Biochemist: The target is a MarR family winged helix-turn-helix transcriptional regulator from Roseomonas, possibly just one domain of it, and the binder is a 93-residue minibinder.

Target sequence: MSVPTTAAQQGLGAALRKLHRTYIRRLQAQLAEHGLSVAQYLHLRALWEEAGLTQNEVSARLGIEKASSTAVLEALERDGLINRVRDARDRRNVRVYLSDAGENLRGTVMPFAQQVATQASHGLTEADLDAFFRTIDWMLSNLLAVEKDAEKGRLGPGTRSY

Starting binder: NKYYVEYFLYELSKVKYDYKKVSKKYKFSKKEEKFFKEFFKYFKKLYKKLKKADKKEREKVLDKFDDAIDDFYNLLEEGDEDAYYKFKRSKRR

Predicted starting complex, target first:
């Protein structure tokens, strides 16, 4: 069925969310075979990309509740993969740093995550993937431009984001 | 099953985060608030089932969770009240 018979399920936003959630569910299955939760992996990935994020910045970056993020960070700290340090300049902030073990884990774990990309791409040509990423980049540019304009108030009262 | 429970909680945490973000910007009607309450009640029910599920039941619970999330977001982001009624029909199965 190329177009949904239930109209509410297959809009652009719904399709993107379903693809992402399905990808994360497959990623969880892959990571479980190697003793990691997807939540742990996603927290580590954020820290591999940028060191010293506050706990609030980590939870906001992942788009999850602070309490849920804190629980994962506590587990990672217990496993010796991160250190949490209260920010001397602002005691409301706790900054998160990778340990040496957490830094070294990147090379071990990234190949498992890459296998999910391979599975998701099965049967697609390079041309298919090129077109897909161009489309994603174009949509991202449009949405980021809309958000930037809304924050500046450039379009005035009643501006709607898309 | 431990890792799949963590997956469920991670996804539910995203759902709750998005709900709070939208609720700060838009005031829901009493009808919509009731609908969201029923979604969250169902998510809680699925969580309890997941914690005790074997491998086969785990997949069924996660499938139901995914379907309910799709309907949840259609209501949350589009105001589509038909998504609630679709959810109610799917929940019975």
């Amino acid at each position: 069925m190329s177009v949904p018979t239930t109209a509410a399920q297959q809009g652009l936003g719904a399709a993107l969310r379903k693809l992402h959630r399905t990808y994360i569910r497959r990623l969880q299955a892959q990571l479980a075979e190697h003793g990691l939760s997807v939540a742990q992996y996603l927290h580590l990935r954020a820290l591999w990309e940028e060191a010293g994020l506050t706990q609030n910045e980590v939870s906001a970056r992942l788009g999850i509740e602070k309490a849920s993020s804190t629980a994962v960070l506590e587990a990672l700290e217990r496993d010796g993969l991160i250190n949490r340090v209260r920010d001397a300049r602002d005691r409301r902030n706790v900054r998160v740093y990778l340990s040496d073990a957490g830094e070294n884990l990147r090379g071990t774990v990234m190949p498992f995550a890459q296998q999910v990309a391979t599975q998701a791409s099965h049967g697609l040509t390079e041309a298919d993937l090129d077109a897909f990423f161009r489309t994603i980049d174009w949509m991202l540019s449009n949405l980021l431009a809309v958000e930037k304009d809304a924050e500046k108030g450039r379009l005035g009262p009643g501006t709607r984001s898309y | 099953n431990k890792y799949y429970v963590e997956y469920f909680l991670y996804e539910l945490s995203k759902v709750k985060y998005d709900y709070k973000k939208v609720s700060k910007k838009y005031k829901f009607s009493k009808k919509e608030e009731k609908f969201f309450k029923e979604f969250f009640k169902y998510f809680k029910k699925l969580y309890k089932k997941l914690k005790k599920a074997d491998k086969k039941e785990r997949e069924k619970v996660l499938d139901k969770f995914d379907d309910a999330i799709d309907d949840f977001y259609n209501l949350l982001e589009e105001g589509d009240e038909d998504a609630y009624y679709k959810f109610k029909r799917s929940k019975r199965r």

Where is the site?

Structural biologist: It is mostly helical. The target offers a basic stretch, Arg17, Arg21 and Arg25, and a largely uncharged surface from Ile24 to Leu42, with Ile64 and Glu65 in a loop. The binder meets these with its first and third helices. All structures and effects on binding here are computed predictions, not laboratory measurements.

Biochemist: What does K16L do?

Structural biologist: It is predicted to be neutral, so the baseline, the best design so far, stays. Leucine rests against the target's Glu65 as lysine does, suggesting the charge matters little, although the binder's Ser13 loses its hydrogen bonds.

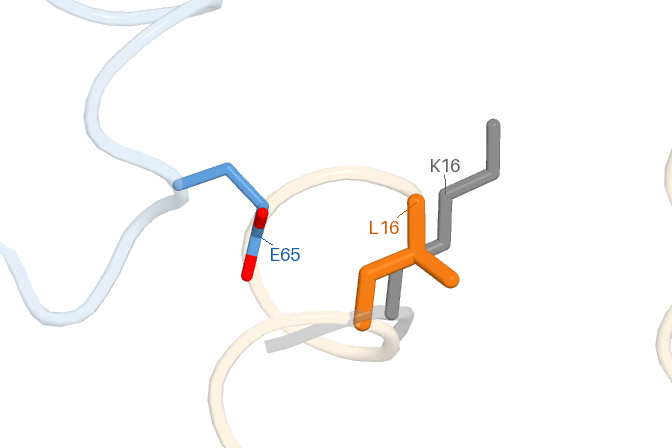
K16L beside the target's Glu65, with the old side chain gray, the new one orange and target residues blue. Each close-up shows one of several predicted models, with close polar atoms joined by dashes; the text goes by what most predictions agree on, which may be fewer bonds.

Biochemist: And K16H+L62I+I69K+E77A?

Structural biologist: That step is predicted to be deleterious. His16 still meets the target's Glu65, but Ile62 only grazes Arg25 and Lys69 leaves Arg21. Ala77 gives up the salt bridge to Arg17 for contacts with the target's Arg160 and Tyr162. A looser hold on the basic stretch may explain it.

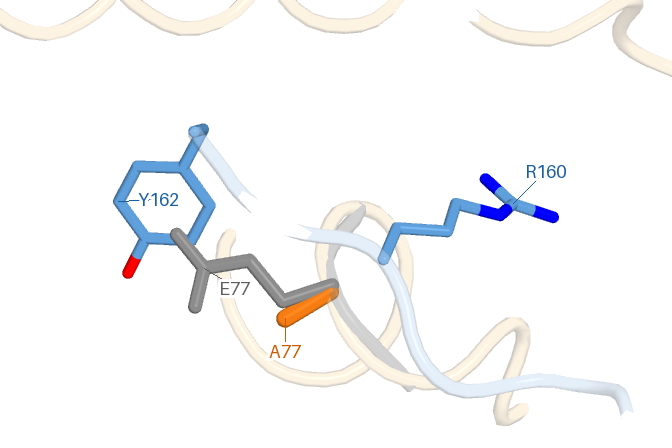
E77A with the target's Arg160 and Tyr162, the old binder laid onto the new pose.

Biochemist: How about Y3N+E6F+Y10F+Y17N?

Structural biologist: Together they are predicted to be deleterious. Tyr3 covers the target's Ala32, Gly35, Leu36 and Ser37, whereas asparagine reaches only Ser37. Phe6 cannot keep glutamate's hydrogen bond to that serine, and Asn17 loses the target's Gly63. Phe10 retains its partners, so the other substitutions are likelier culprits.

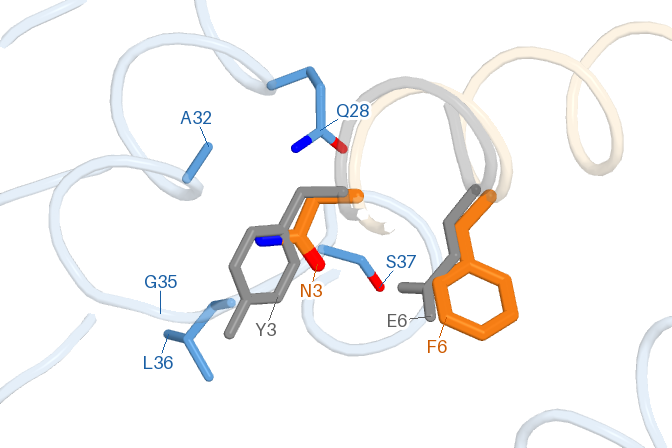
Y3N+E6F near the target's Ala32, Gly35, Leu36 and Ser37.

Biochemist: What comes of Y4M+K14T+K16I+D66Y?

Structural biologist: The set is predicted to be strongly deleterious, and the pose shifts. Met4 leaves the target's Gln28 and Ala29, Thr14 loses lysine's hydrogen bond to His20, and Tyr66 forfeits aspartate's salt bridges to Arg21 and Arg25. Ile16 stays against Glu65. New contacts near the target's C-terminus apparently fail to compensate.

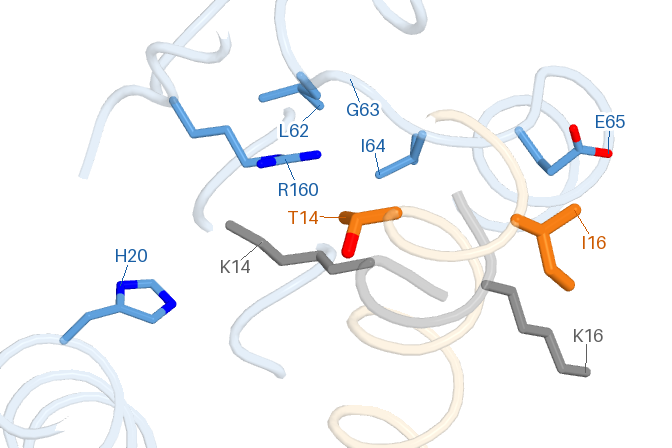
K14T+K16I near the target's His20, Ile64, Glu65 and Arg160.

Biochemist: And D66E alone?

Structural biologist: This one is predicted to be neutral and is not kept. Aspartate forms salt bridges with the target's Arg21 and Arg25, while the longer glutamate touches both but pairs only with Arg25. Either acid seems to serve.

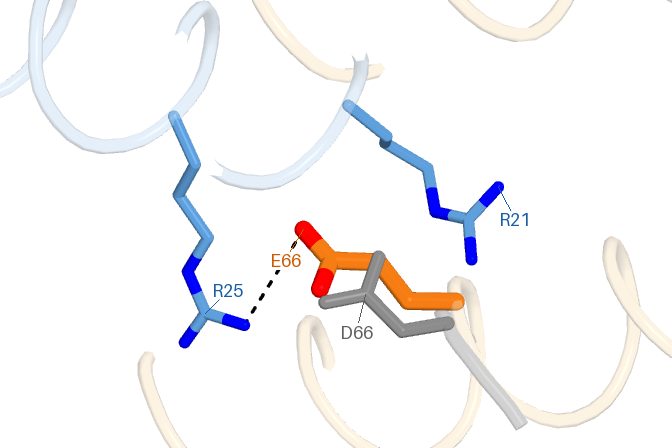
D66E beside the target's Arg21 and Arg25.

Biochemist: What about Y3L?

Structural biologist: It is predicted to be beneficial and becomes the baseline. Leucine covers the same target patch as tyrosine, Ala32 and Gly35 through Ser37. The binder's Tyr4 now reaches Ala32, and its Lys14 hydrogen-bonds to the backbone of the target's Leu62. A more compact hydrophobic side chain may let the helix settle better.

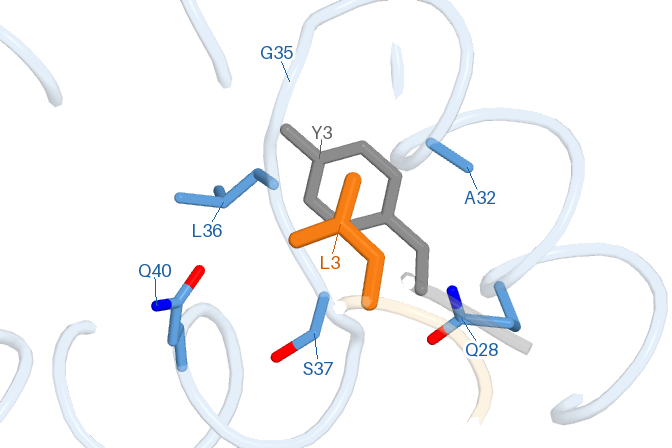
Y3L against the target's Ala32, Gly35, Leu36 and Ser37.

Biochemist: How does Y7W+I69V+E77N+E78Q fare?

Structural biologist: It is predicted to be strongly deleterious. Trp7 keeps the target's Gln28 and Val38 but trades Arg25 for Ile24. The shorter Val69 no longer reaches Arg21, Asn77 loses the salt bridge to Arg17, and Gln78 drops a faint contact there. Removing acids beside arginines plausibly hurts, though no substitution is isolated.

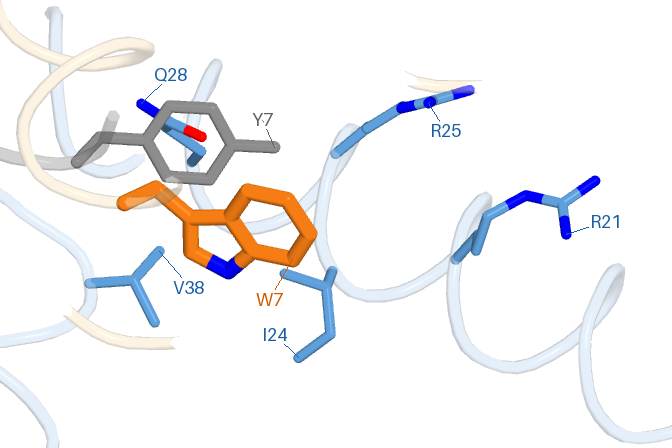
Y7W among the target's Ile24, Arg25, Gln28 and Val38.

Biochemist: And L3Y+Y10R+L62I+N74E?

Structural biologist: That too is predicted to be strongly deleterious, and the binder's placement is too uncertain to read new contacts. Tyr10 in the baseline lies against the target's Ala39, Leu42, His43 and Ile64. A charged arginine could suit that mostly nonpolar surface poorly, but the step also reverses Y3L and replaces Asn74, which hydrogen-bonds to the target's Arg17.

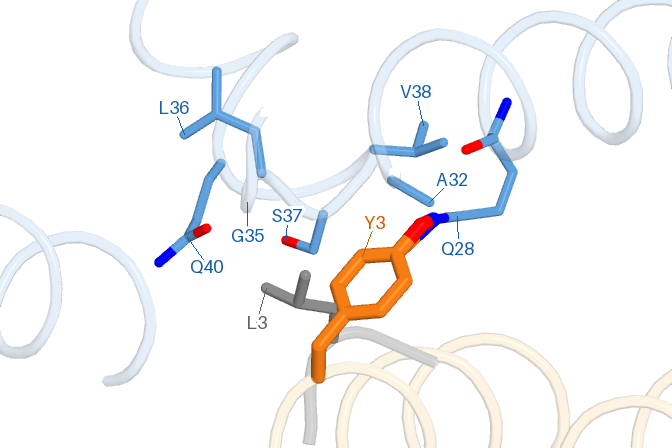
L3Y with the target's Ala32, Gly35, Leu36 and Ser37.

Biochemist: What happens with Y10F+K25V+Y26K+D70E?

Structural biologist: The combination is predicted to be beneficial, and all four substitutions enter the baseline. Phe10 keeps tyrosine's partners, so the hydroxyl looks dispensable. Val25 and Lys26 have no lasting contact with the target, and Glu70 only brushes its Arg17. The contacts do not explain the gain, and no single substitution can take the credit.

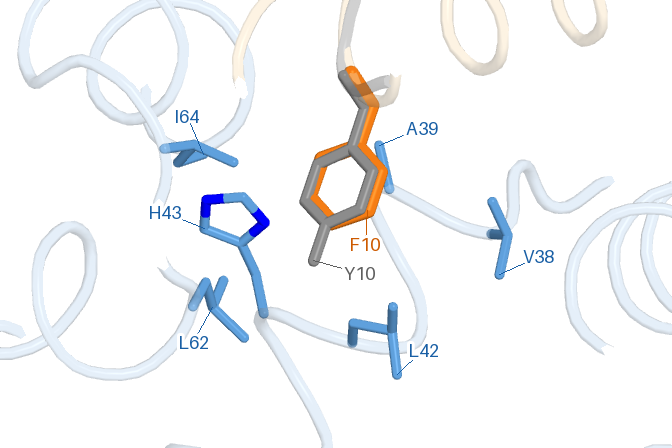
Y10F against the target's Ala39, Leu42, His43 and Ile64.

Biochemist: What of Y7D+I69K+E70A+L76R?

Structural biologist: This step is predicted to be strongly deleterious. Asp7 hydrogen-bonds to the target's Gln28 and the backbone of Val38 and Ala39, but loses the ring's contact with Ile24 and Arg25. Lys69 leaves Arg21, Ala70 touches Arg17, and Arg76 skims the target's Tyr162. The binder's Glu11 also loses the baseline's salt bridge to Arg21. Lost nonpolar contact and added positive charge may outweigh the new hydrogen bonds.

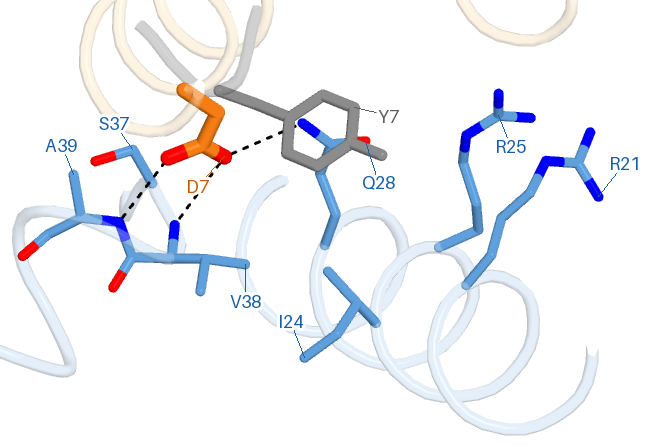
Y7D near the target's Ile24, Gln28, Val38 and Ala39.

Biochemist: And L3N+E11Q+D18W+K26N?

Structural biologist: They are predicted to be deleterious. Asn3 withdraws from the target's Gly35, Leu36 and Ser37, and uncharged Gln11 cannot form the salt bridge to Arg21. Trp18 and Asn26 add only glancing contacts, probably too little to offset those losses.

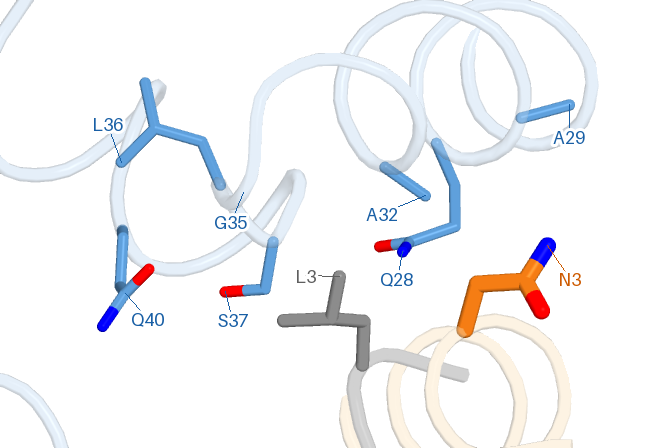
L3N near the target's Gln28, Ala32, Leu36 and Ser37.

Biochemist: What does E11K do by itself?

Structural biologist: It is predicted to be strongly deleterious. The salt bridge to the target's Arg21 gives way to a marginal contact, and the binder's Ile69 comes off that arginine too. Lysine puts like charges together, so repulsion probably compounds the lost pairing.

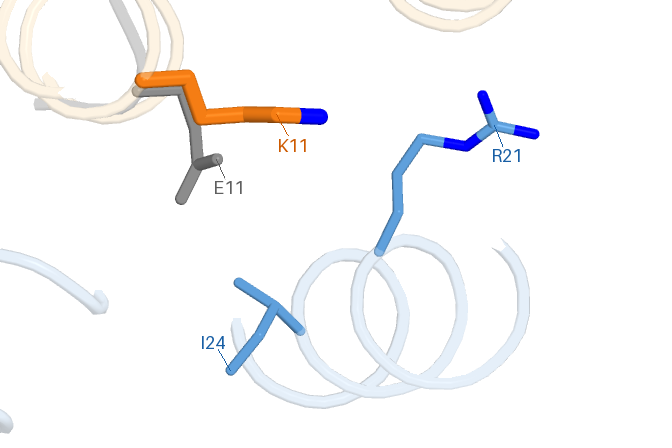
E11K beside the target's Arg21 and Ile24.

Biochemist: And K20R?

Structural biologist: The swap is predicted to be neutral, so lysine stays. Both side chains form a salt bridge with the target's Glu65, suggesting either positive group will do.

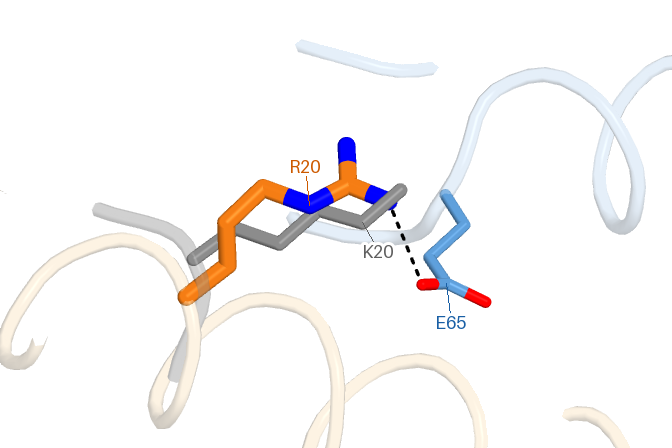
K20R beside the target's Glu65.

Biochemist: How about Y4W?

Structural biologist: Tryptophan is predicted to be beneficial and joins the baseline. Tyrosine touches the target's Gln28 and Ala32, while the larger ring lies along Arg25, Gln28 and Ala29. Its broader face may cover this helix better, even though the binder's Glu59 loses a backbone hydrogen bond to Arg25.

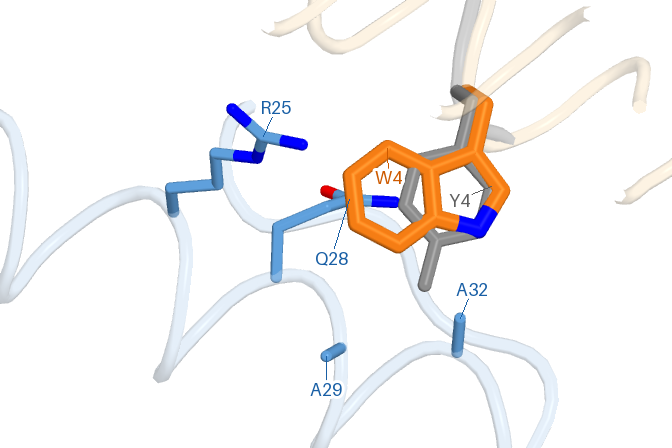
Y4W against the target's Arg25, Gln28, Ala29 and Ala32.

Biochemist: What about K20R+E59A+F65I+I69F?

Structural biologist: That set is predicted to be deleterious. Ala59 loses the salt bridge to the target's Arg25, and Arg20 now scarcely reaches Glu65. At the target's Arg21, Phe69 keeps contact, Ile65 loses a faint one, and the binder's Glu11 is no longer paired. Since K20R alone is neutral, the other substitutions are more suspect.

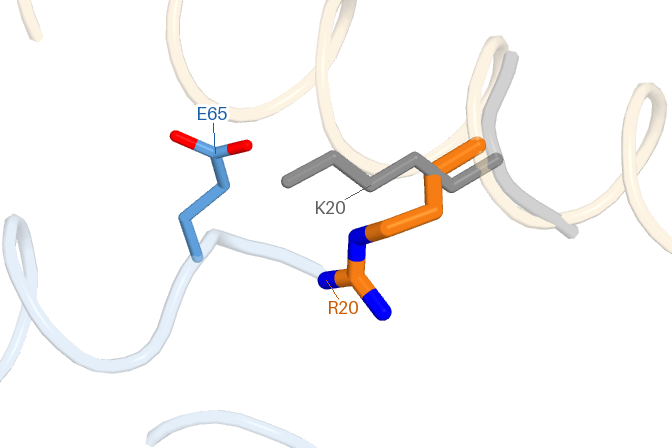
K20R with the target's Glu65.

Biochemist: And W4Y+E11Q+E70D+N74D?

Structural biologist: The result is predicted to be deleterious. Asp70 and Asp74 gain salt bridges to the target's Arg21 and Arg17 respectively, but Gln11 loses its own to Arg21, and Tyr4 gives up tryptophan's contact with Arg25 and Ala29. Acids on the third helix apparently do not make up for those changes.

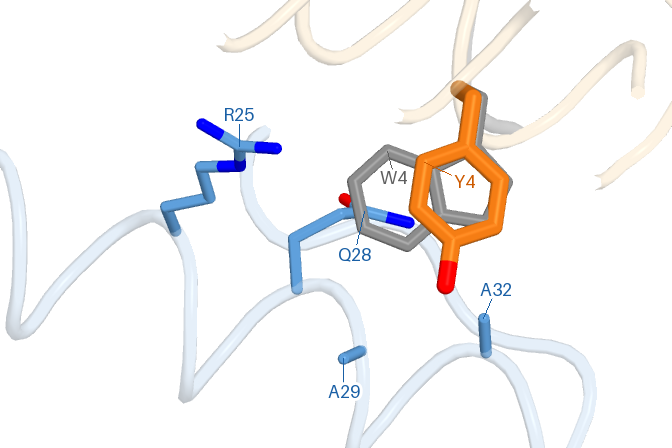
W4Y near the target's Arg25, Gln28, Ala29 and Ala32.

Biochemist: What does Y17K do?

Structural biologist: It is predicted to be neutral and is not adopted. Lysine lies against the target's Gly63 and Ile64 as tyrosine does, perhaps because its long carbon chain stands in for the ring.

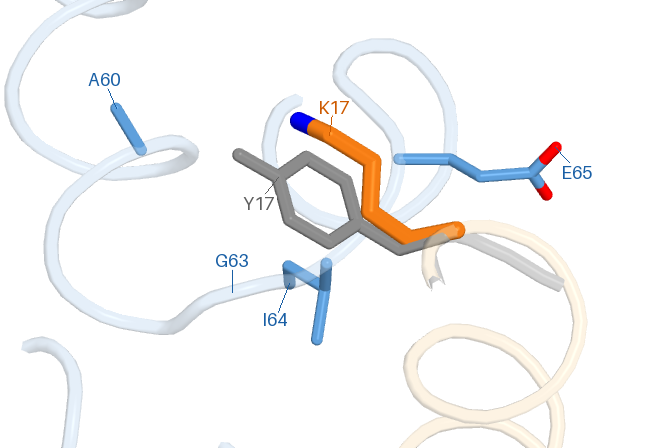
Y17K beside the target's Gly63 and Ile64.

Biochemist: Which design is best overall?

Structural biologist: The one carrying Y3L+Y4W+Y10F+K25V+Y26K+D70E. It is predicted to bind far better than the starting design, and its interface is modelled with confidence.

Final binder: NKLWVEYFLFELSKVKYDYKKVSKVKKFSKKEEKFFKEFFKYFKKLYKKLKKADKKEREKVLDKFDDAIEDFYNLLEEGDEDAYYKFKRSKRR

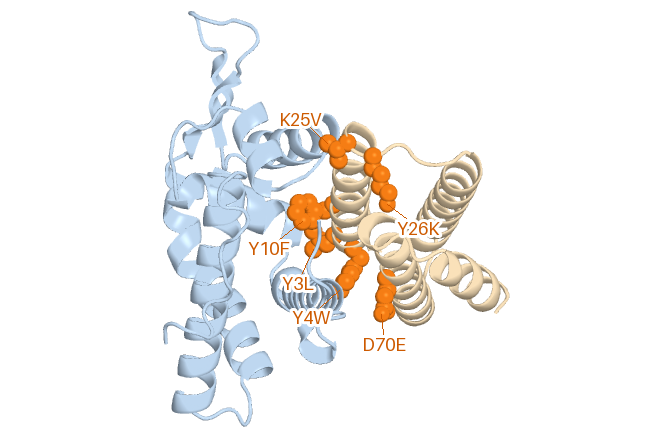
The whole final complex, with the target pale blue, the binder pale orange and side chains that differ from the start as orange spheres.

Biochemist: So what does this target want from a binder?

Structural biologist: The predictions favor a hydrophobic face on the first helix: Leu3 over the target's Ala32 and Gly35 through Ser37, Trp4 along Arg25, Gln28 and Ala29, Tyr7 against Ile24 and Val38, and Phe10 on Ala39, Leu42 and Ile64. Single substitutions support the first two choices, while the others rest on combined steps. The binder's Glu6 and Ser13 add hydrogen bonds alongside.

They also favor acids facing the target's arginines, most clearly Glu11 opposite Arg21. On the binder's third helix, Glu59 and Asp63 pair with Arg25, Asp66 with Arg21 and Arg25, and Glu77 with Arg17, while Ile69 leans on Arg21. Near the target's Glu65 there is more freedom: binder position 16 accepts leucine, 17 lysine, and 20 either lysine or arginine.

Above all, the predictions argue against a positive charge at binder position 11. More tentatively, they disfavor removing the other acids, or putting small polar or charged side chains at positions 3, 7 and 10.